Student: The target is an HTH hxlR-type domain-containing protein from Promicromonospora: MKRASGRSTCPVSFGLEAFGDRWSLLVVRDIVYFGKHTFNEFLASDEAISPSVLSARLDGLVGAGLVRRSPDPADGRRVRYDLTERGLGLIPVLVEVAEWGATHDPATGAPADWIALVRENKAEMVRRYTETVRRGGAVFVGEDSVVAQVAADPPGALRAPARALPAGSA

The starting minibinder is: MNMTPDQRKGYEAWQQAVATVTIERGELVSPRLLRLARRVLSLPALSDERIEAFRELWREIRRER

The predicted pose of the binder on its target:
Amino acid sequence: MKRASGRSTCPVSFGLEAFGDRWSLLVVRDIVYFGKHTFNEFLASDEAISPSVLSARLDGLVGAGLVRRSPDPADGRRVRYDLTERGLGLIPVLVEVAEWGATHDPATGAPADWIALVRENKAEMVRRYTETVRRGGAVFVGEDSVVAQVAADPPGALRAPARALPAGSA
Amino acid sequence: MNMTPDQRKGYEAWQQAVATVTIERGELVSPRLLRLARRVLSLPALSDERIEAFRELWREIRRER
Repeated sequence: MKRASGRSTCPVSFGLEAFGDRWSLLVVRDIVYFGKHTFNEFLASDEAISPSVLSARLDGLVGAGLVRRSPDPADGRRVRYDLTERGLGLIPVLVEVAEWGATHDPATGAPADWIALVRENKAEMVRRYTETVRRGGAVFVGEDSVVAQVAADPPGALRAPARALPAGSA
Repeated sequence: MNMTPDQRKGYEAWQQAVATVTIERGELVSPRLLRLARRVLSLPALSDERIEAFRELWREIRRER
């Protein structure tokens, strides 16, 4: 992806070229949080994006090297969209945008306890999100989801070191 | 609740996972955590009552850690 001609060298300006519209980060959200990968899955999101706008945004994300498209193994007539390694780098951005939005929207649907968990354990949660999505998983969907990981092993900014247990427990 | 359908599905998945893991730990967790986890699972999946029960469970898990 290259900086548009006539634009400044400001990195915030560069970021806005990739995801500064109303839709591109929502596609990233849908992959990361909800494990959506196909055009029809993205189209069904609650923001009700039109097919023509969605097509343009997906083409833009692919052209920027943030998303790759491949044939869907379940249905060869469908295209599957996944984040690239460069696209995975948007996960920290998504986390900060979600925290900001949840803080400043009094009518937010974001669960306050999840938002607080992520805020209080940001580096670890970004790592878990990134590794999970890299493997084809999602935050809220699937057996190896981030929520399943958190349920089994909560992140512990305040967690005491594990005490040794007697051998043979388990 | 102000949650979208996708937000509700995701939050319910978290509720289910936490309550299930808590129950599976059995005697390794307090009787209070077991009661709270059982209450979460006893309530309808899309109900405000289940969400409120889960918030209490999660707070108590954090207090006991």

Tutor: Every structure and binding outcome here is predicted by computation, and none is measured.

Student: What does G10→S/W14→F do to the binder?

Tutor: Computed binding goes down sharply, and no reliable pose emerges. Both positions lie in the first helix, where G10 grazes target F140 and W14 rests against target D113, W114 and V147. Phenylalanine may cover that patch less well, or serine may suit F140 poorly; the pair doesn't separate these possibilities.

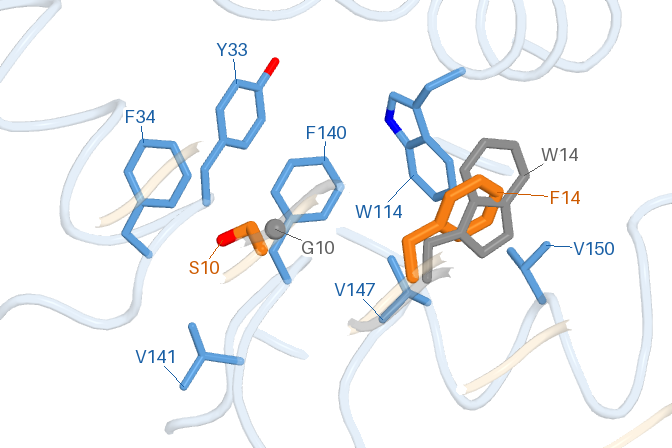
W14→F/G10→S laid onto the earlier pose near target W114, F140 and V147, with old side chains gray, new ones orange and target residues blue. Throughout, dashed lines are the polar contacts of just the one model drawn; only those that persist from model to model count as bonds in the text.

Student: What about D6→E?

Tutor: It is predicted to be very damaging, leaving the binder's placement uncertain. D6, in the first helix, touches target F34 and forms a salt bridge with target K36, but also lies near the target's acidic D30 and D46. Glutamate keeps the charge, so its extra length may crowd the site or bring like charges closer.

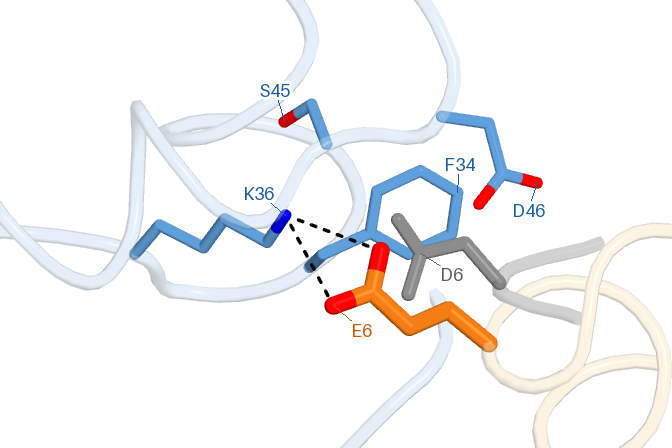
D6→E beside target F34, K36 and D46.

Student: And G10→E/V21→M?

Tutor: The pair is predicted to diminish binding greatly, with no dependable pose. It puts a charge where glycine skims target F140, and lengthens a side chain that meets target A151 farther along the helix. Either could be a poor fit.

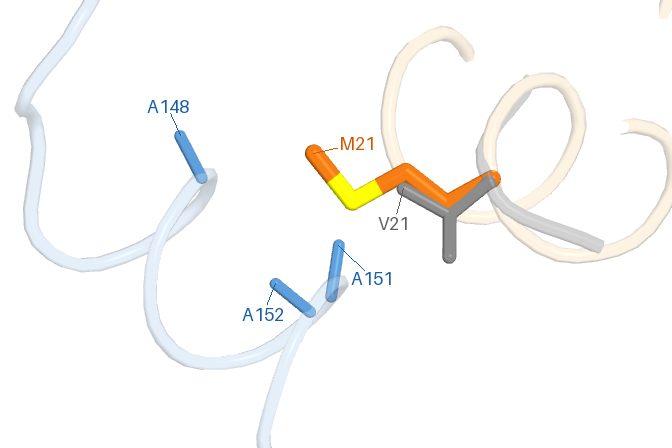
V21→M laid onto the earlier pose near target A148, A151 and A152.

Student: How does M3→H/Y11→V/V21→F fare?

Tutor: Computed binding goes down. H3, in the opening loop, loses methionine's contact with target G109. In the first helix, V11 still touches target P111 but lacks tyrosine's hydrogen bond to target D113. F21 reaches target A152 as well as A151, and binder W14 now bonds to D113, but the pose shifts and binder N2, P5 and Q7 lose contacts. Those losses probably outweigh the gains.

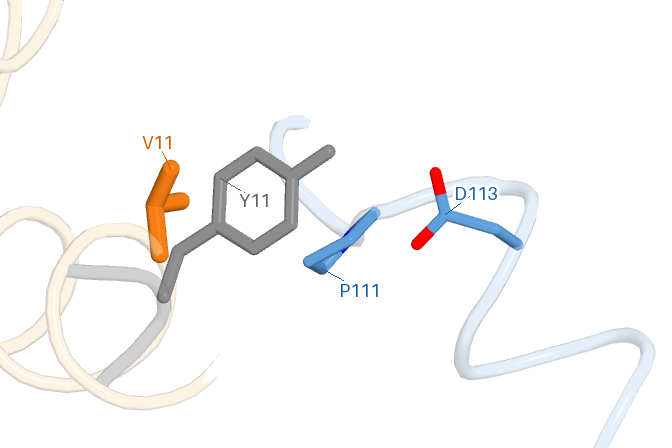
Y11→V beside target P111 and D113.

Student: What happens with N2→F?

Tutor: It is predicted to be tolerated, with about the same binding, and the starting design remains the current lead. N2 hydrogen-bonds to the backbone of target A107, whereas F2 only brushes target G109. That bond appears dispensable.

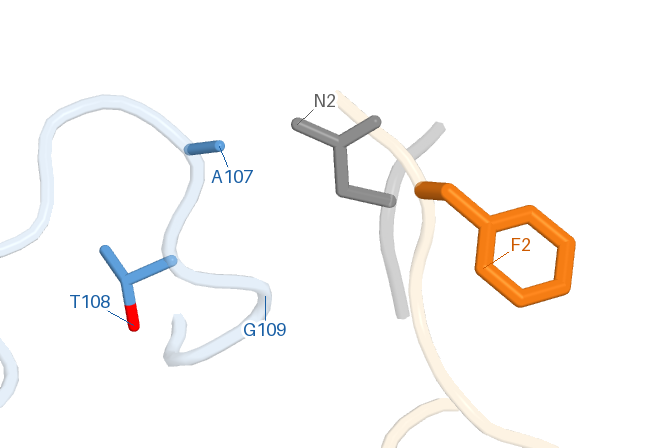
N2→F near target A107, T108 and G109.

Student: What of P5→D/D6→N/R55→M?

Tutor: Computed binding drops steeply, and the model finds no convincing pose. P5 leans on target D46, so aspartate there could be repelled. N6 lacks the charge that pairs with target K36, and M55 removes a positive charge in the third helix, just within reach of target D113. No single change can be blamed.

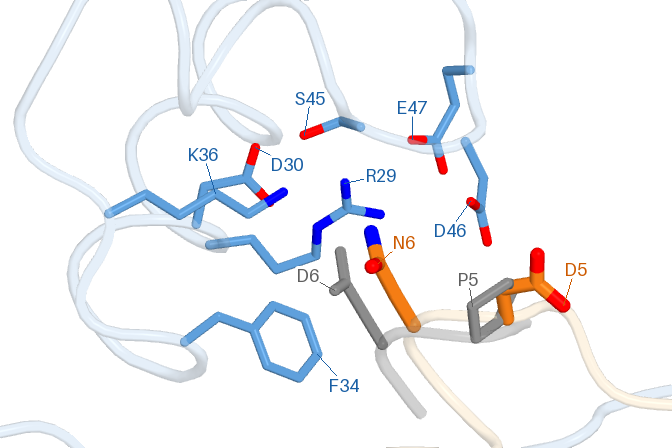
D6→N/P5→D near target F34, K36 and D46.

Student: How about G10→A/S47→T?

Tutor: This is predicted to boost binding, and the design becomes the current lead. A10 nestles against target F140, which glycine hardly reached. Binder W14 gains target L117 and V150 while losing D113, binder V18 loses target A151, and binder V21 gains target A152. Position 47, in a loop, makes no lasting target contact either way. Alanine's methyl group and preference for helices are plausible causes, though neither change is tested alone.

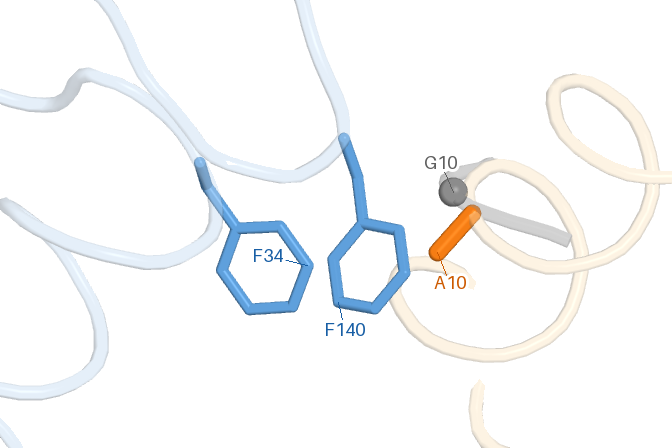
G10→A beside target F34 and F140.

Student: With those carried forward, what does D6→W/E27→I do?

Tutor: It is predicted to be severely damaging, and no trustworthy pose results. Tryptophan replaces the salt bridge to target K36 with a bulky ring beside target F34. Loop residue E27 only skims target A164, so position 6 is the likelier cause.

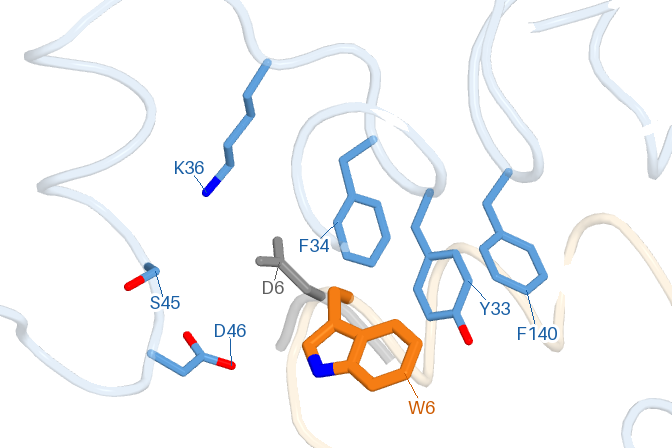
D6→W among target F34, K36 and D46.

Student: And A13→N?

Tutor: Computed binding goes up, so N13 joins the current lead. In the first helix, A13 only grazes target F140 and V147, while asparagine's amide hydrogen-bonds to the F140 backbone. Binder W14 trades target V150 for D113, and binder V18 regains target A151. The new bond probably helps seat the helix.

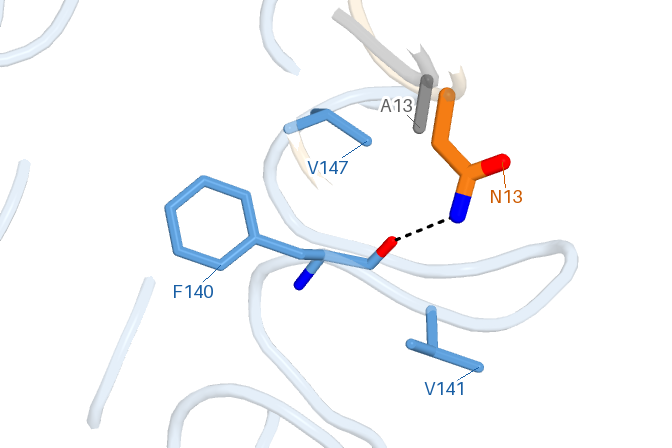
A13→N beside target F140, V141 and V147.

Student: What comes of L41→M/I61→V/R62→L?

Tutor: The set is predicted to be advantageous, and all three changes enter the current lead. Position 41, in the second helix, stays off the target. In the third helix, V61 just reaches target P154, and L62 gives up arginine's salt bridge to target E120. Meanwhile, binder W58 gains contact with target V150 and P154, and binder R65 hydrogen-bonds to the backbone of target P155. This end may settle better, but the credit can't be divided.

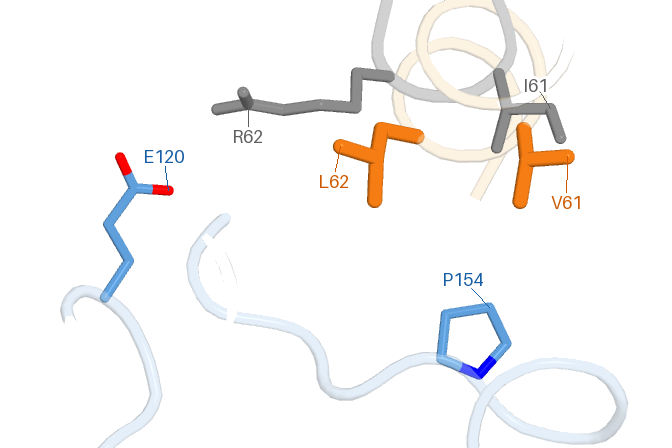
R62→L/I61→V near target E120 and P154.

Student: What about W14→V/A17→M/V21→Y?

Tutor: Computed binding falls a long way, with no well-defined pose. Valine is much too small to span target D113, W114, L117 and V147 as W14 does. A17 sits at the edge of target V147, A148 and A151, and V21 touches A151, so enlarging them might also push the helix away.

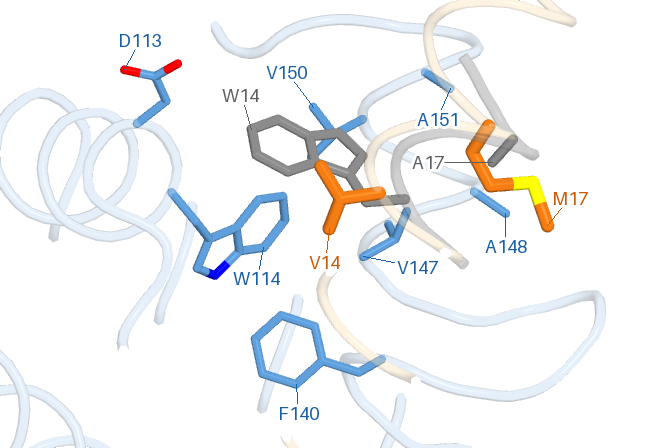
W14→V/A17→M near target W114, V147, A148 and A151.

Student: How does Y11→F/W14→H turn out?

Tutor: It is predicted to diminish binding drastically, and the pose is unresolved. Phenylalanine lacks the hydroxyl that lets Y11 bond to target D113, and histidine offers a smaller, more polar ring to the mostly hydrophobic patch around target W114. Both could contribute.

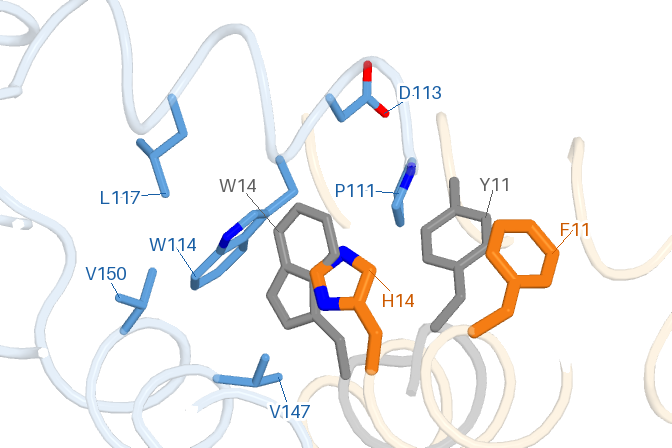
W14→H/Y11→F near target P111, D113 and W114.

Student: And M1→R/D6→W/A10→Y?

Tutor: These are predicted to be highly damaging. Position 1 stays clear of the target. W6 leaves target F34 and K36 for a patch including Y33, I115 and F140, while Y10 leaves target F140 for P111, W114 and a hydrogen bond to D113. The pose shifts, and binder N2, M3 and T4 lose contacts. The large rings seem to find new partners only by displacing the binder.

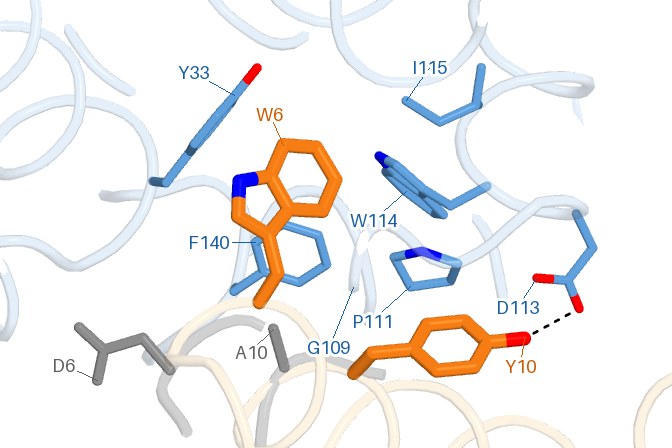
D6→W/A10→Y near target Y33, P111, D113 and F140, with the old binder laid onto the new pose.

Student: What does R65→Y do?

Tutor: Computed binding goes down. R65, the binder's terminal residue, lies against target P154 and G156 and hydrogen-bonds to the P155 backbone. Tyrosine keeps only P154. Arginine's long, flexible chain, tipped with hydrogen-bond donors, seems better suited to this loop.

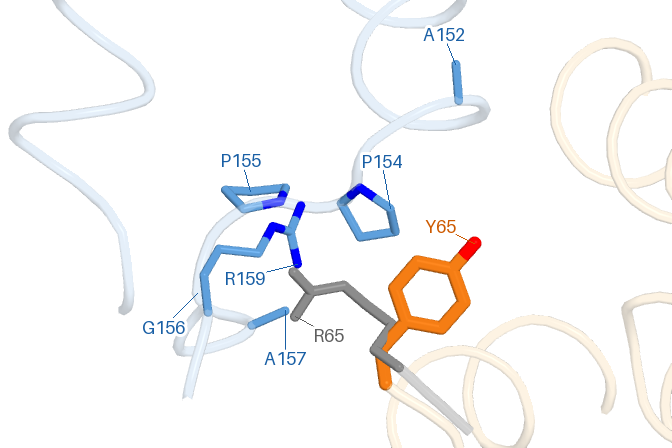
R65→Y beside target P154, P155 and G156.

Student: What about W14→H by itself?

Tutor: It is predicted to diminish binding greatly. H14 retains target W114 and V147 but loses D113 and L117. Binder Y11 also loses its hydrogen bond to target D113, and binder N2 its bond to target A107. This isolates position 14: the large indole ring appears both to fill its patch and to keep other contacts aligned.

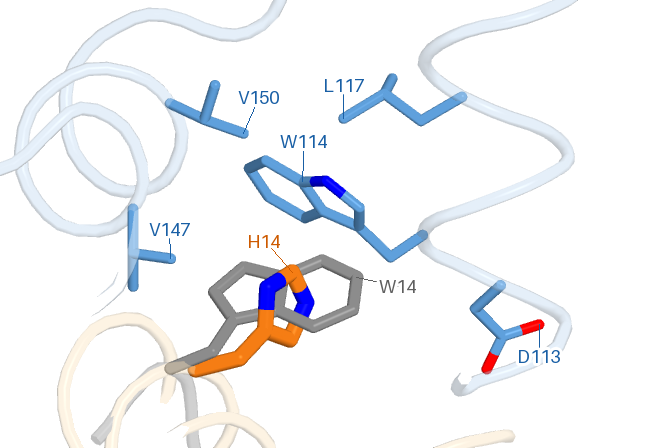
W14→H among target D113, W114, L117 and V147.

Student: How about W14→L/W58→Y/R65→L?

Tutor: Computed binding plunges, and the binder has no credible placement. Leucine is hydrophobic but smaller than W14. Y58 shrinks the third-helix ring that covers target L117, V150 and P154, and L65 has no side-chain donor for target P155. Their separate costs are unknown.

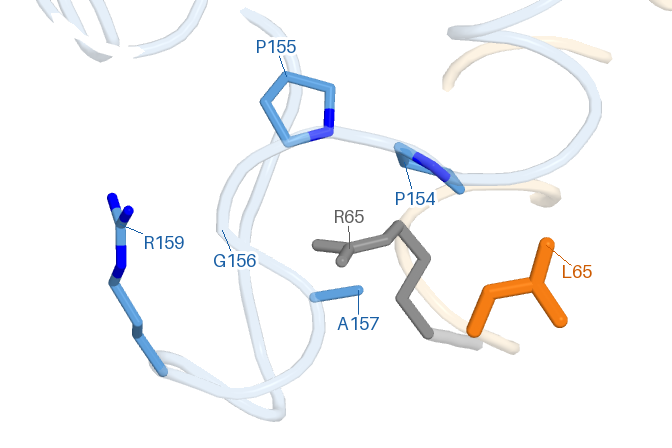
R65→L near target P154, P155 and G156.

Student: What follows from N13→H/R65→K?

Tutor: The pair is predicted to be damaging. H13 swaps the bond to target F140's backbone for bonds to target G142 and S145, and touches F140 and V147. K65 keeps target P154 but loses G156 and the P155 bond, despite its positive charge. Binder Y11 also parts from target D113. The new bonds apparently don't make up for these losses.

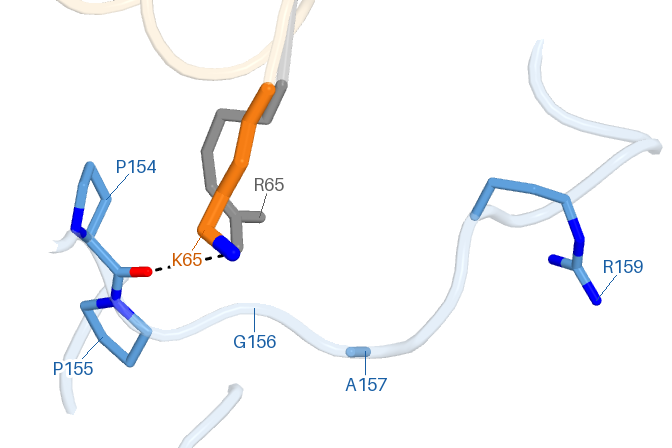
R65→K beside target P154, P155 and G156.

Student: And N13→A/V18→M?

Tutor: Computed binding goes down. A13 loses the hydrogen bond to target F140, M18 touches target A151 just as valine does, and binder W58 loses target V150. This fits the earlier predicted gain from N13, although methionine may share the blame.

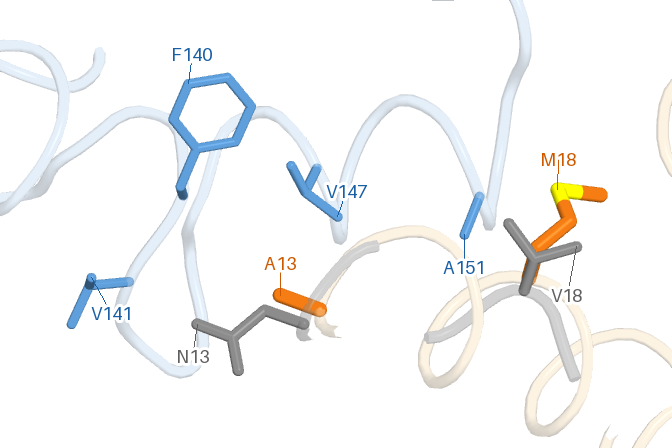
N13→A/V18→M near target F140, V147 and A151.

Student: What does D6→S do?

Tutor: It is predicted to be tolerated, leaving binding about level, and isn't carried forward. S6 keeps target F34 and loses the K36 salt bridge, but replaces the like-charge encounter with target D46 with side-chain and backbone hydrogen bonds. These effects may cancel, suggesting that compactness matters more here than charge.

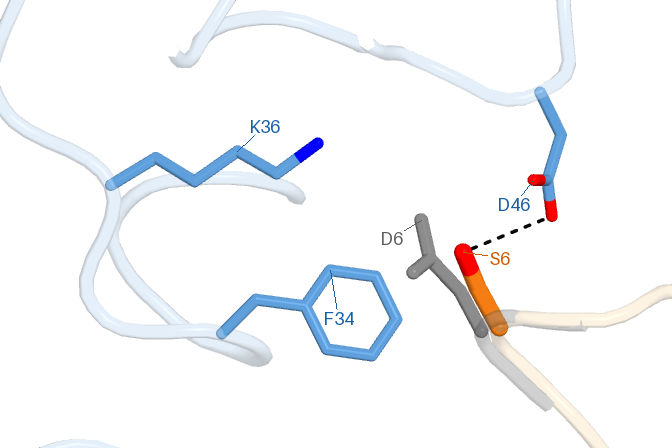
D6→S beside target F34, K36 and D46.

Student: Which design is best overall?

Tutor: The current lead, carrying G10→A/A13→N/L41→M/S47→T/I61→V/R62→L. It has a confidently modelled interface and is predicted to bind far better than the starting design.

Its sequence is: MNMTPDQRKAYENWQQAVATVTIERGELVSPRLLRLARRVMSLPALTDERIEAFRELWREVLRER

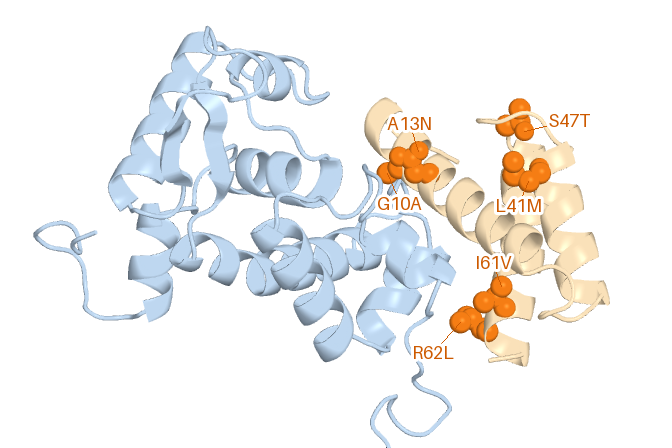
The whole final complex, with the target pale blue, the binder pale orange and side chains that differ from the start as orange spheres.

Student: So what does this target want from a binder?

Tutor: The predictions favor a first helix anchored by W14 against target D113, W114, L117 and V147; every design replacing it fares far worse. Around it, they favor a small A10 against target F140, an N13 amide bonding to that residue's backbone, and Y11 bonding to target D113, though Y11 is never changed alone. Position 6 suits a short polar side chain, aspartate or serine, near target K36 and D46.

Farther along, the favored design keeps V18 and V21 on target A151, R25 bonded to target A152, and W58 across target L117, V150 and P154, although their individual worth is untested. Arginine is preferred at 65 for reaching the backbone of target P155. The binder's N2 hydrogen bond and R62 salt bridge appear expendable.

The predictions argue against shrinking W14, lengthening position 6, placing bulky side chains at 6 and 10, and gaining contacts at the cost of displacing the first helix.